The binder covers a mostly nonpolar surface where the target's strands meet short helices, with charged residues around the rim. The target is the Activator of Hsp90 ATPase homologue 1/2-like C-terminal domain-containing protein from Actinomycetota.

Target sequence: MCNSMVAYPLRLRNRAVALRMRAMHIEKHVVLAAAPDEAWAVVVDFASWFCHAADMGAIKPGARIQFSWEDGTTRAAVFEDVDVPRFLAFRWLPFARDEHGDPIPRPQARVEITLTAVDEGSEMHVVERRLDGALAGAIA

Starting binder, 65 residues: NSYYTFLKKKLKEFIKKGNKEAAKVLKKAEKMVKDNPDESEDDLSMLLLQIPVDLAQIIISEKAQ

Predicted starting complex, target first:
Amino acid sequence: MCNSMVAYPLRLRNRAVALRMRAMHIEKHVVLAAAPDEAWAVVVDFASWFCHAADMGAIKPGARIQFSWEDGTTRAAVFEDVDVPRFLAFRWLPFARDEHGDPIPRPQARVEITLTAVDEGSEMHVVERRLDGALAGAIA
Amino acid sequence: NSYYTFLKKKLKEFIKKGNKEAAKVLKKAEKMVKDNPDESEDDLSMLLLQIPVDLAQIIISEKAQ
């Protein structure tokens, strides 16, 4: 009987095999010192915490957003689900663009952000999950 | 890496204001980059996505004061 199974999954996170498995999914929890409505205002202000600039209209399923960084890199996403002030999901489109506007293939992934009321304010839960088959097909 | 450059700039702004949590987060980001020298840009970007969430936490904490 093998007794190392519990320790093995933890070590996979730091090896090539673990990185391939981890690249399917990342997950983050933090506690925010604000109620969900207040935290939401910061979360949707992407330029405050995530990028240099965000070009978007209303946050609705199907709406497009373009993120920009100071090095001139851009990347677009499409919102998939929105339930203010509790849930936001978007899907990365398959290309970023460099400072010259040239496409850089990138894996498609879905990002989910959940805000849950807790005694201290909110818990923010972020998941990014790669969409394997679709990502492979996007790189031609 | 666009995330890392952005995060470094934002975290340094908070560090100049005396935010000790921002200093801890910057050290975490530096360690993630150092510990993953052979990672593809895609995989490193995915690992670093955790750090913008820490930055959002700092922003909200500063507003709550």
């Amino acid at each position: 009987m093998c007794n190392s199974m519990v320790a093995y999954p933890l070590r996979l996170r730091n090896r090539a095999v673990a990185l391939r498995m981890r690249a399917m999914h990342i997950e983050k929890h933090v506690v925010l010192a604000a109620a969900p409505d207040e935290a939401w205002a910061v979360v949707v202000d992407f330029a405050s915490w995530f990028c240099h600039a965000a070009d978007m209209g209303a946050i609705k399923p199907g709406a497009r957003i373009q993120f920009s960084w100071e090095d001139g890199t851009t990347r677009a996403a499409v919102f998939e689900d929105v339930d203010v002030p509790r849930f936001l999901a978007f899907r990365w489109l398959p290309f970023a663009r460099d400072e010259h506007g040239d496409p850089i293939p990138r894996p498609q992934a879905r990002v989910e952000i959940t805000l849950t009321a807790v005694d201290e304010g909110s818990e923010m839960h972020v998941v990014e999950r790669r969409l394997d088959g679709a990502l492979a097909g996007a790189i031609a | 890496n666009s995330y890392y450059t952005f995060l470094k700039k934002k975290l340094k702004e908070f560090i100049k204001k005396g935010n000790k949590e921002a200093a801890k987060v910057l050290k975490k980001a530096e360690k993630m980059v150092k510990d993953n020298p052979d990672e593809s840009e895609d995989d490193l970007s995915m690992l670093l996505l955790q750090i913008p969430v820490d930055l959002a936490q700092i922003i909200i904490s500063e507003k709550a004061q």

The binder's third helix makes most of the contact, running along the target's strands and past its Trp49 and Phe50, while the first helix reaches target Trp69. All structures and shifts in binding here are computed, not measured. Each step alters the running best, and only improvements are carried forward.

The first step pairs L47I with V53I. Binder Leu47 rests on target Arg22, and binder Val53 on target Lys28, Val30, Met124 and Val126. In predicted binding, the pair leaves the binder on par with the running best. Ile47 grazes target Ile26, and Ile53 keeps all its partners but Met124, so these similar side chains seem to do similar work.

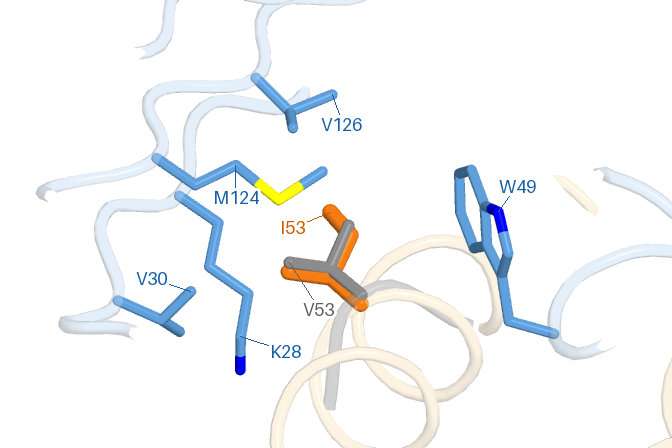
V53I, with the old side chain gray, the new one orange, and target Lys28, Val30, Met124 and Val126 blue. These views use one predicted model apiece and draw its polar contacts as dashes; the text follows the consensus of the predictions, so the two can differ.

K63L replaces a third-helix lysine that brushes target Val42. The binder is now expected to bind far less readily. The variant cannot be placed reliably on the target, so there are no contacts to explain the loss.

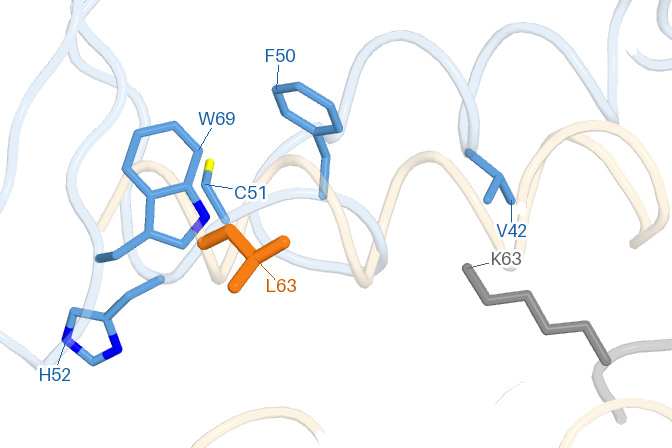
K63L laid onto the earlier pose, with target Val42, Phe50 and Trp69.

F6Y adds a hydroxyl to a binder ring lying against target Trp49, Phe50, Cys51, His52 and Trp69. Afterward, modelled affinity is about level with the running best. Tyr6 keeps that packing and hydrogen bonds to the nearby target backbone, perhaps only repaying the cost of taking its hydroxyl out of water.

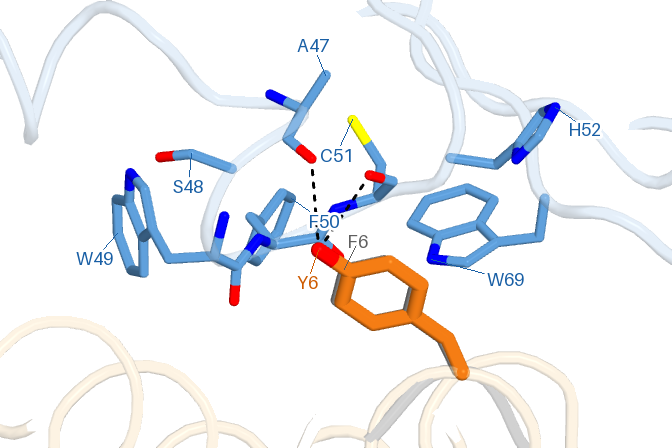
F6Y among target Ala47, Trp49, Phe50, Cys51, His52 and Trp69.

D54E and S61A come together on the third helix, where Asp54 forms a salt bridge with target Lys28 and Ser61 has no lasting partner. The predicted effect is improved target engagement, and both changes are carried forward. Glu54 keeps the bridge and also packs against the lysine, while Ala61 grazes target Ala33. Longer reach may help, as may the liking of both new residues for helices, but neither change can be credited alone.

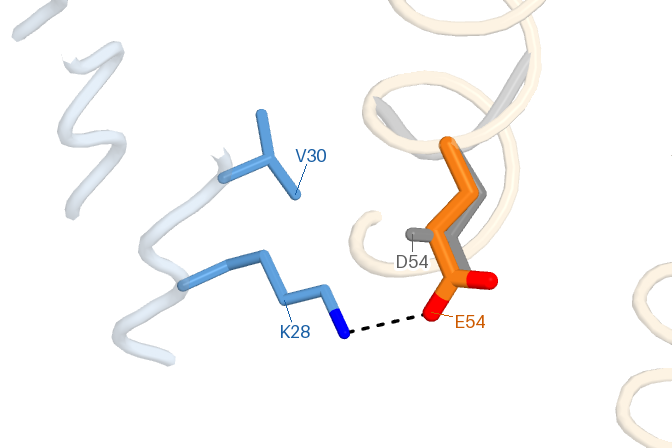
D54E beside target Lys28 and Val30.

K10T changes a first-helix lysine that lightly touches target Ala47 and Ser48. For binding, this is predicted to make the design far inferior to the running best. Thr10 still grazes Ser48, so the contacts explain little; threonine, branched close to the backbone, may weaken the helix.

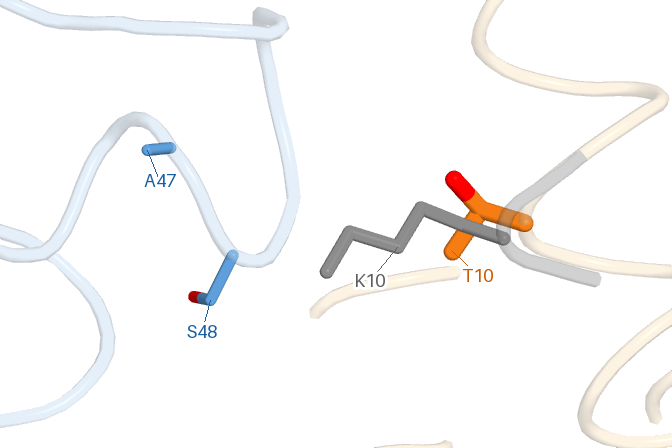
K10T near target Ala47 and Ser48.

D42Y and D43Y replace two binder acids. Asp42 lies against target Pro107 and pairs with Arg106, and Asp43 pairs with target Arg130. The binder is expected to bind much as before. Tyr42 finds no stable partner and Tyr43 only brushes target Met21, suggesting that these salt bridges contribute little overall.

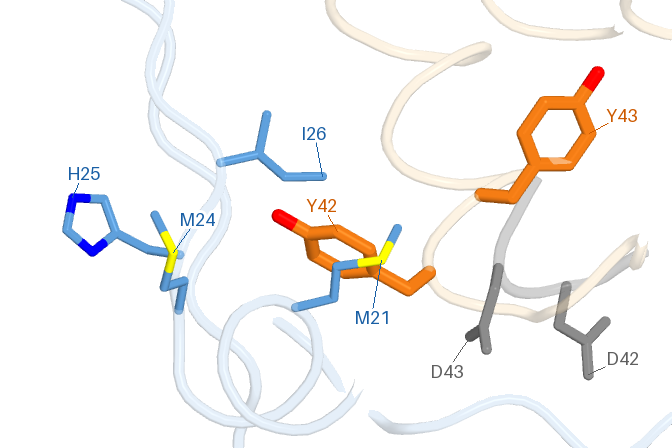
D42Y and D43Y, with the old binder laid onto the new pose, near target Met21, Met24, His25 and Ile26.

L7M alters a first-helix leucine in glancing contact with target Trp49. Computed affinity shows a large loss. Met7 has no lasting target contact, and binder Ser2 and Lys9 lose some of theirs, though binder Tyr3 gains others. Leucine may help position the helix from within the binder.

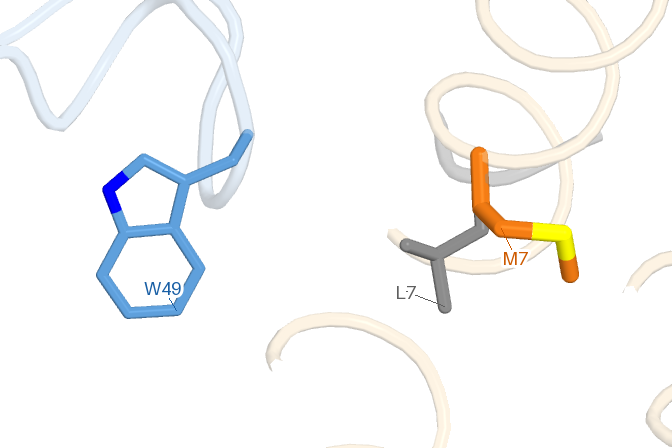
L7M near target Trp49.

P52K replaces a proline inside the third helix, resting on target Trp49 and Phe50. Predicted engagement improves greatly, and the change joins the running best. Lys52 keeps both contacts and hydrogen bonds to the Phe50 backbone, while binder Leu49 gains packing on target Ile26 and Val126. Removing proline probably relieves the helix, and lysine's long stem can lie on aromatic rings while its tip reaches a carbonyl.

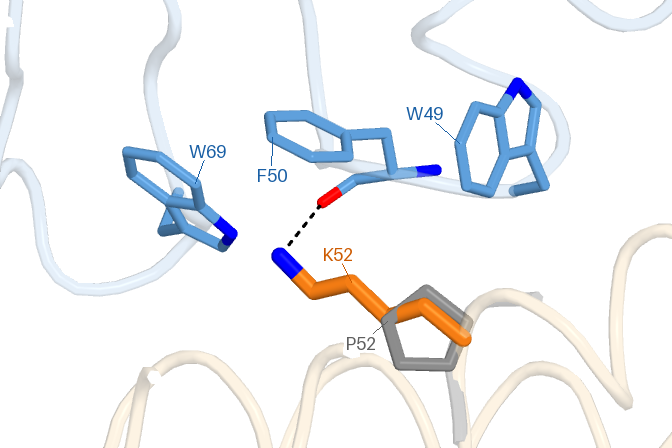
P52K with target Trp49, Phe50 and Trp69.

V53L enlarges the binder valine seated among target Lys28, Val30, Met124 and Val126. In modelled binding, the result is far inferior to the running best. Leu53 adds target His29 and Trp49 to its contacts, but distant contacts of binder Ser2 and Met46 are lost. Since isoleucine was tolerated earlier, shape probably matters more than size, with leucine nudging the helix out of place.

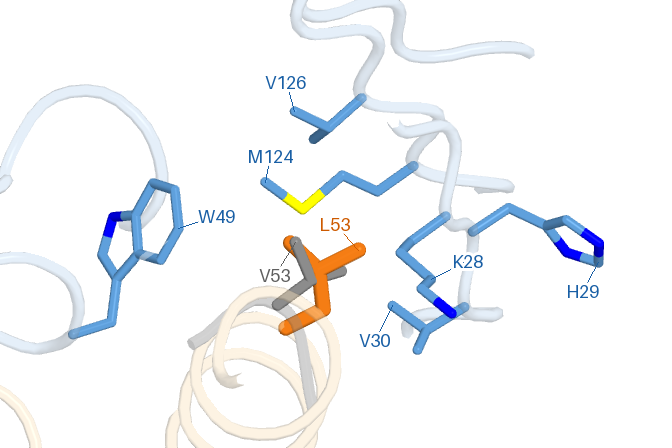
V53L among target Lys28, His29, Val30, Trp49, Met124 and Val126.

The next step combines Y3F and Q50G. Binder Tyr3 leans on target Trp69, and binder Gln50 on target Ile26 and Lys28. The binder is predicted to bind about as readily as before. Phe3 meets target Trp69 and Thr73, while Gly50 scarcely reaches Lys28. Neither the hydroxyl nor the glutamine side chain seems essential, though the changes could offset each other.

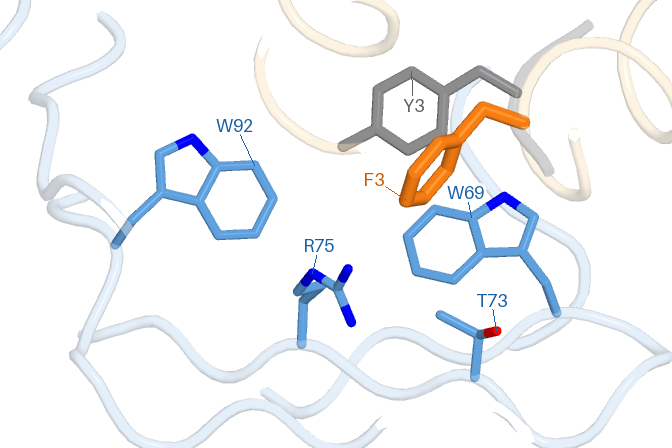
Y3F near target Trp69, Thr73, Arg75 and Trp92.

E54F and I60R change the binder glutamate paired with target Lys28 and the isoleucine nestled among target Leu32, Ala33, Ala34, Ala39 and Val42. Expected affinity falls steeply. The binder takes a different pose, with Phe54 unengaged and Arg60 bridging to target Glu38. A charge probably suits that nonpolar pocket poorly, although either change could be responsible.

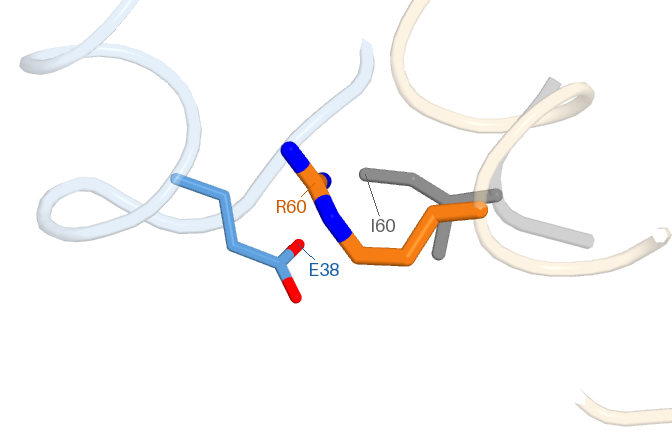
I60R, with the old binder laid onto the new pose, beside target Glu38.

K9R swaps the first-helix lysine that lies against target Glu70 and pairs with its charge. Computed engagement is comparable to the running best. Arg9 keeps the salt bridge and adds a hydrogen bond to target His52, so either positive residue appears to serve.

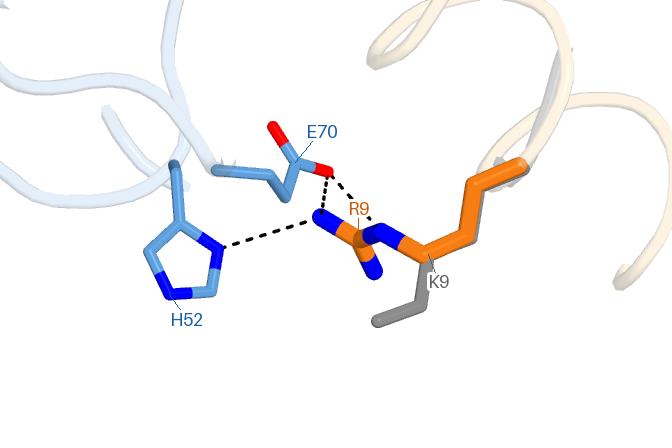
K9R with target His52 and Glu70.

E39Q and Q50K alter a binder loop residue with no regular partner and the glutamine lying on target Ile26 and Lys28. Predicted binding is on par with the running best. Gln39 brushes target Met21, and Lys50 keeps both contacts, again suggesting that position 50 is permissive.

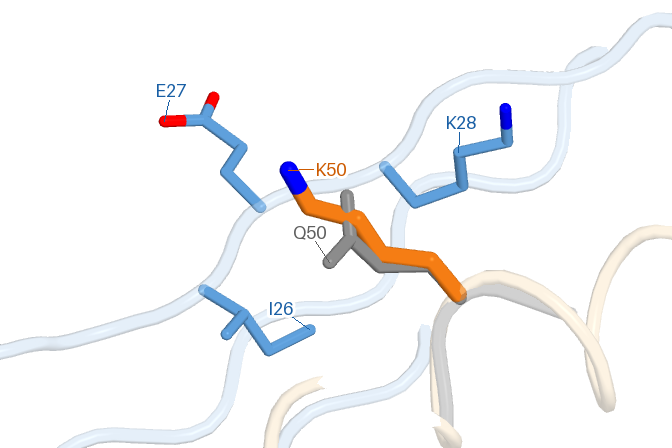
Q50K beside target Ile26, Glu27 and Lys28.

D43E comes with L55K. Binder Asp43 pairs with target Arg130, and binder Leu55 covers part of target Trp49. The binder is now expected to bind much less readily. Glu43 keeps its bridge, and Lys55 stays on Trp49 while hydrogen bonding to the backbone of target Ser48, so the contacts offer no clear cause. A second positive charge near binder Lys52 may be costly, but this step does not isolate it.

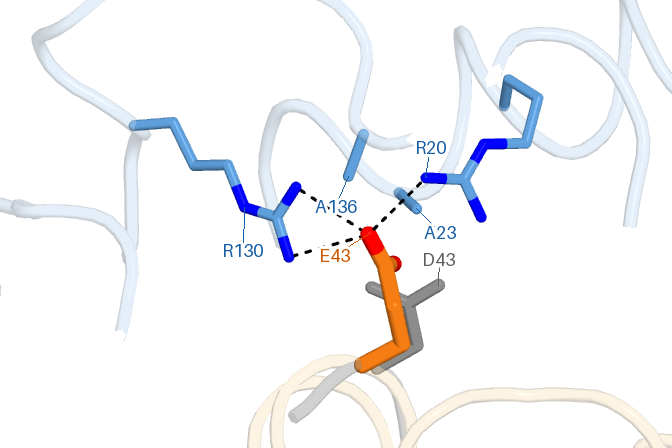
D43E near target Arg20, Ala23, Arg130 and Ala136.

E54Q removes the binder charge paired with target Lys28. Modelled affinity stays near that of the running best. Gln54 still lies against the lysine without a salt bridge, so packing may matter more than charge here.

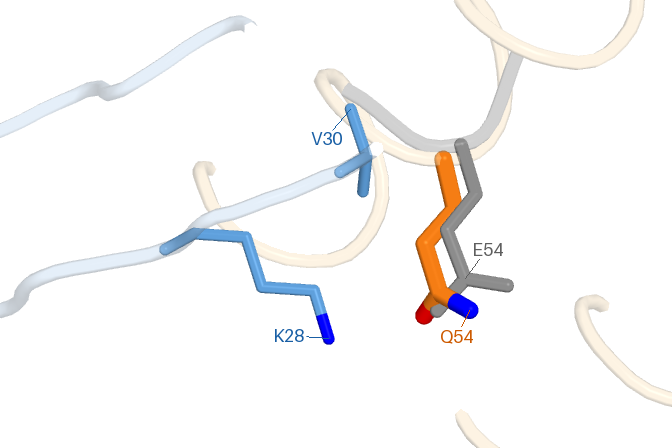
E54Q beside target Lys28 and Val30.

D42S shortens the binder aspartate that contacts target Arg106 and Pro107 and has a backbone hydrogen bond to Arg130. The predicted effect on engagement is negligible. Ser42 is left with only a hydrogen bond to Arg130, further evidence that this salt bridge is dispensable.

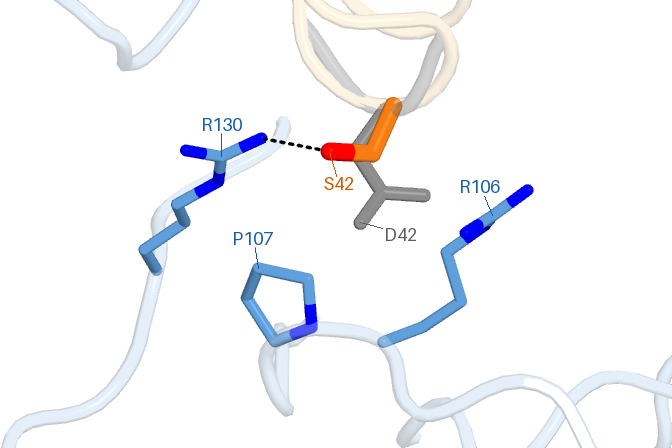
D42S with target Arg106, Pro107 and Arg130.

K10F and L49Y introduce aromatic rings. Binder Lys10 skims target Ala47 and Ser48, while binder Leu49 sits among target Ile26, Phe50, Val126 and Glu128. In predicted binding, the design is far inferior to the running best, and no dependable pose emerges. Tyrosine may crowd the leucine's site, but replacing Lys10 was already costly by itself, so the cause remains open.

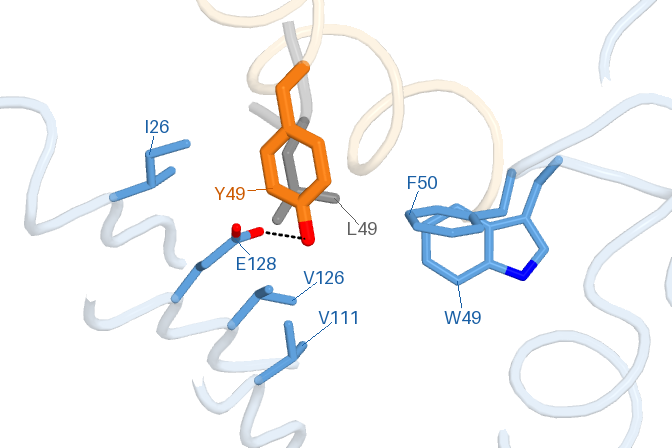
L49Y with target Ile26, Phe50, Val126 and Glu128.

Q57K is paired with A61Q. Binder Gln57 lies on target Val30 and Leu32 and hydrogen bonds to the Val31 backbone, while binder Ala61 grazes target Ala33. The binder is expected to bind as before. Lys57 keeps the packing without the bond, and Gln61 still grazes Ala33, suggesting that a long stem suffices at position 57.

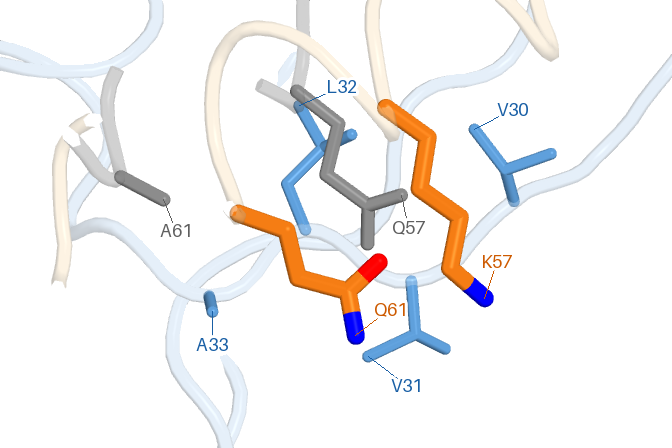
Q57K and A61Q along target Val30, Val31, Leu32 and Ala33.

M46R replaces the binder methionine resting on target His25, Ile26, Glu128 and Arg130. Computed affinity roughly matches the running best. Arg46 gains a salt bridge to Glu128 and a hydrogen bond to the backbone of target Ala23, possibly offset by repulsion from Arg130.

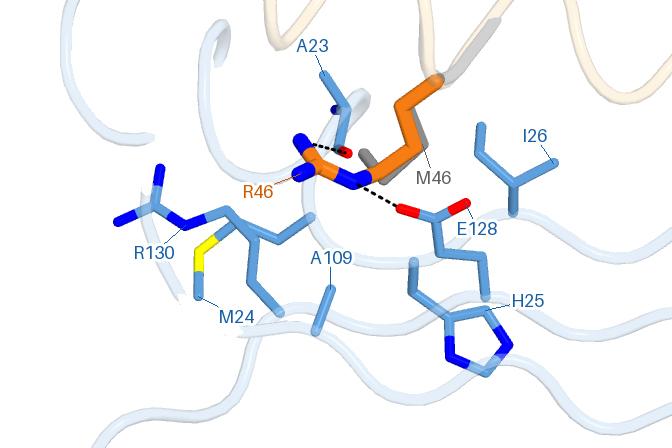
M46R among target Ala23, His25, Ile26, Glu128 and Arg130.

The best design overall carries P52K, D54E and S61A. Its interface is modelled with confidence, and it is predicted to bind far better than the start.

Final sequence: NSYYTFLKKKLKEFIKKGNKEAAKVLKKAEKMVKDNPDESEDDLSMLLLQIKVELAQIIIAEKAQ

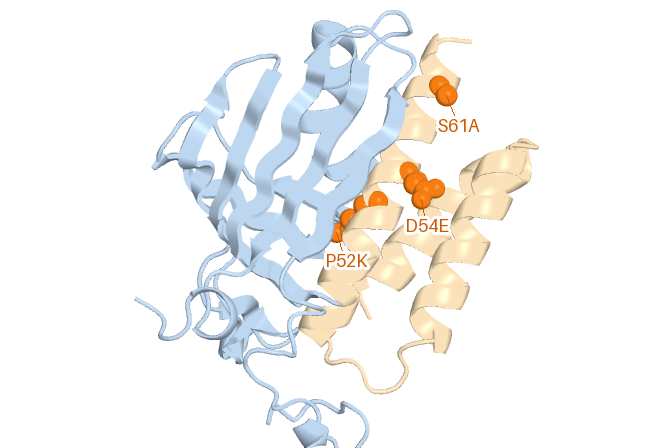
The whole final complex, with the target pale blue, the binder pale orange and the changed side chains as orange spheres.

The predictions favor a regular third helix laying nonpolar surface along the target's strands and over its Trp49 and Phe50. On the binder, that means lysine in place of proline at 52, leucines at 49 and 55, valine or isoleucine at 53, and isoleucine in the pocket at 60. Glutamate or glutamine at 54 reaches target Lys28. On the first helix, they favor keeping aromatic rings at 3 and 6 and a positive residue at 9, facing target Glu70. Binder positions 42, 43, 46, 50 and 57 accept varied side chains, and an added hydrogen bond or salt bridge is no guarantee of a gain.

The predictions disfavor leucine at binder position 53 and the replacements tried for Leu7, Lys10 and Lys63, however little those residues touch the target. Less certainly, because each came with another change, they also argue against a bulky ring at 49 and a positive charge at 55 or 60.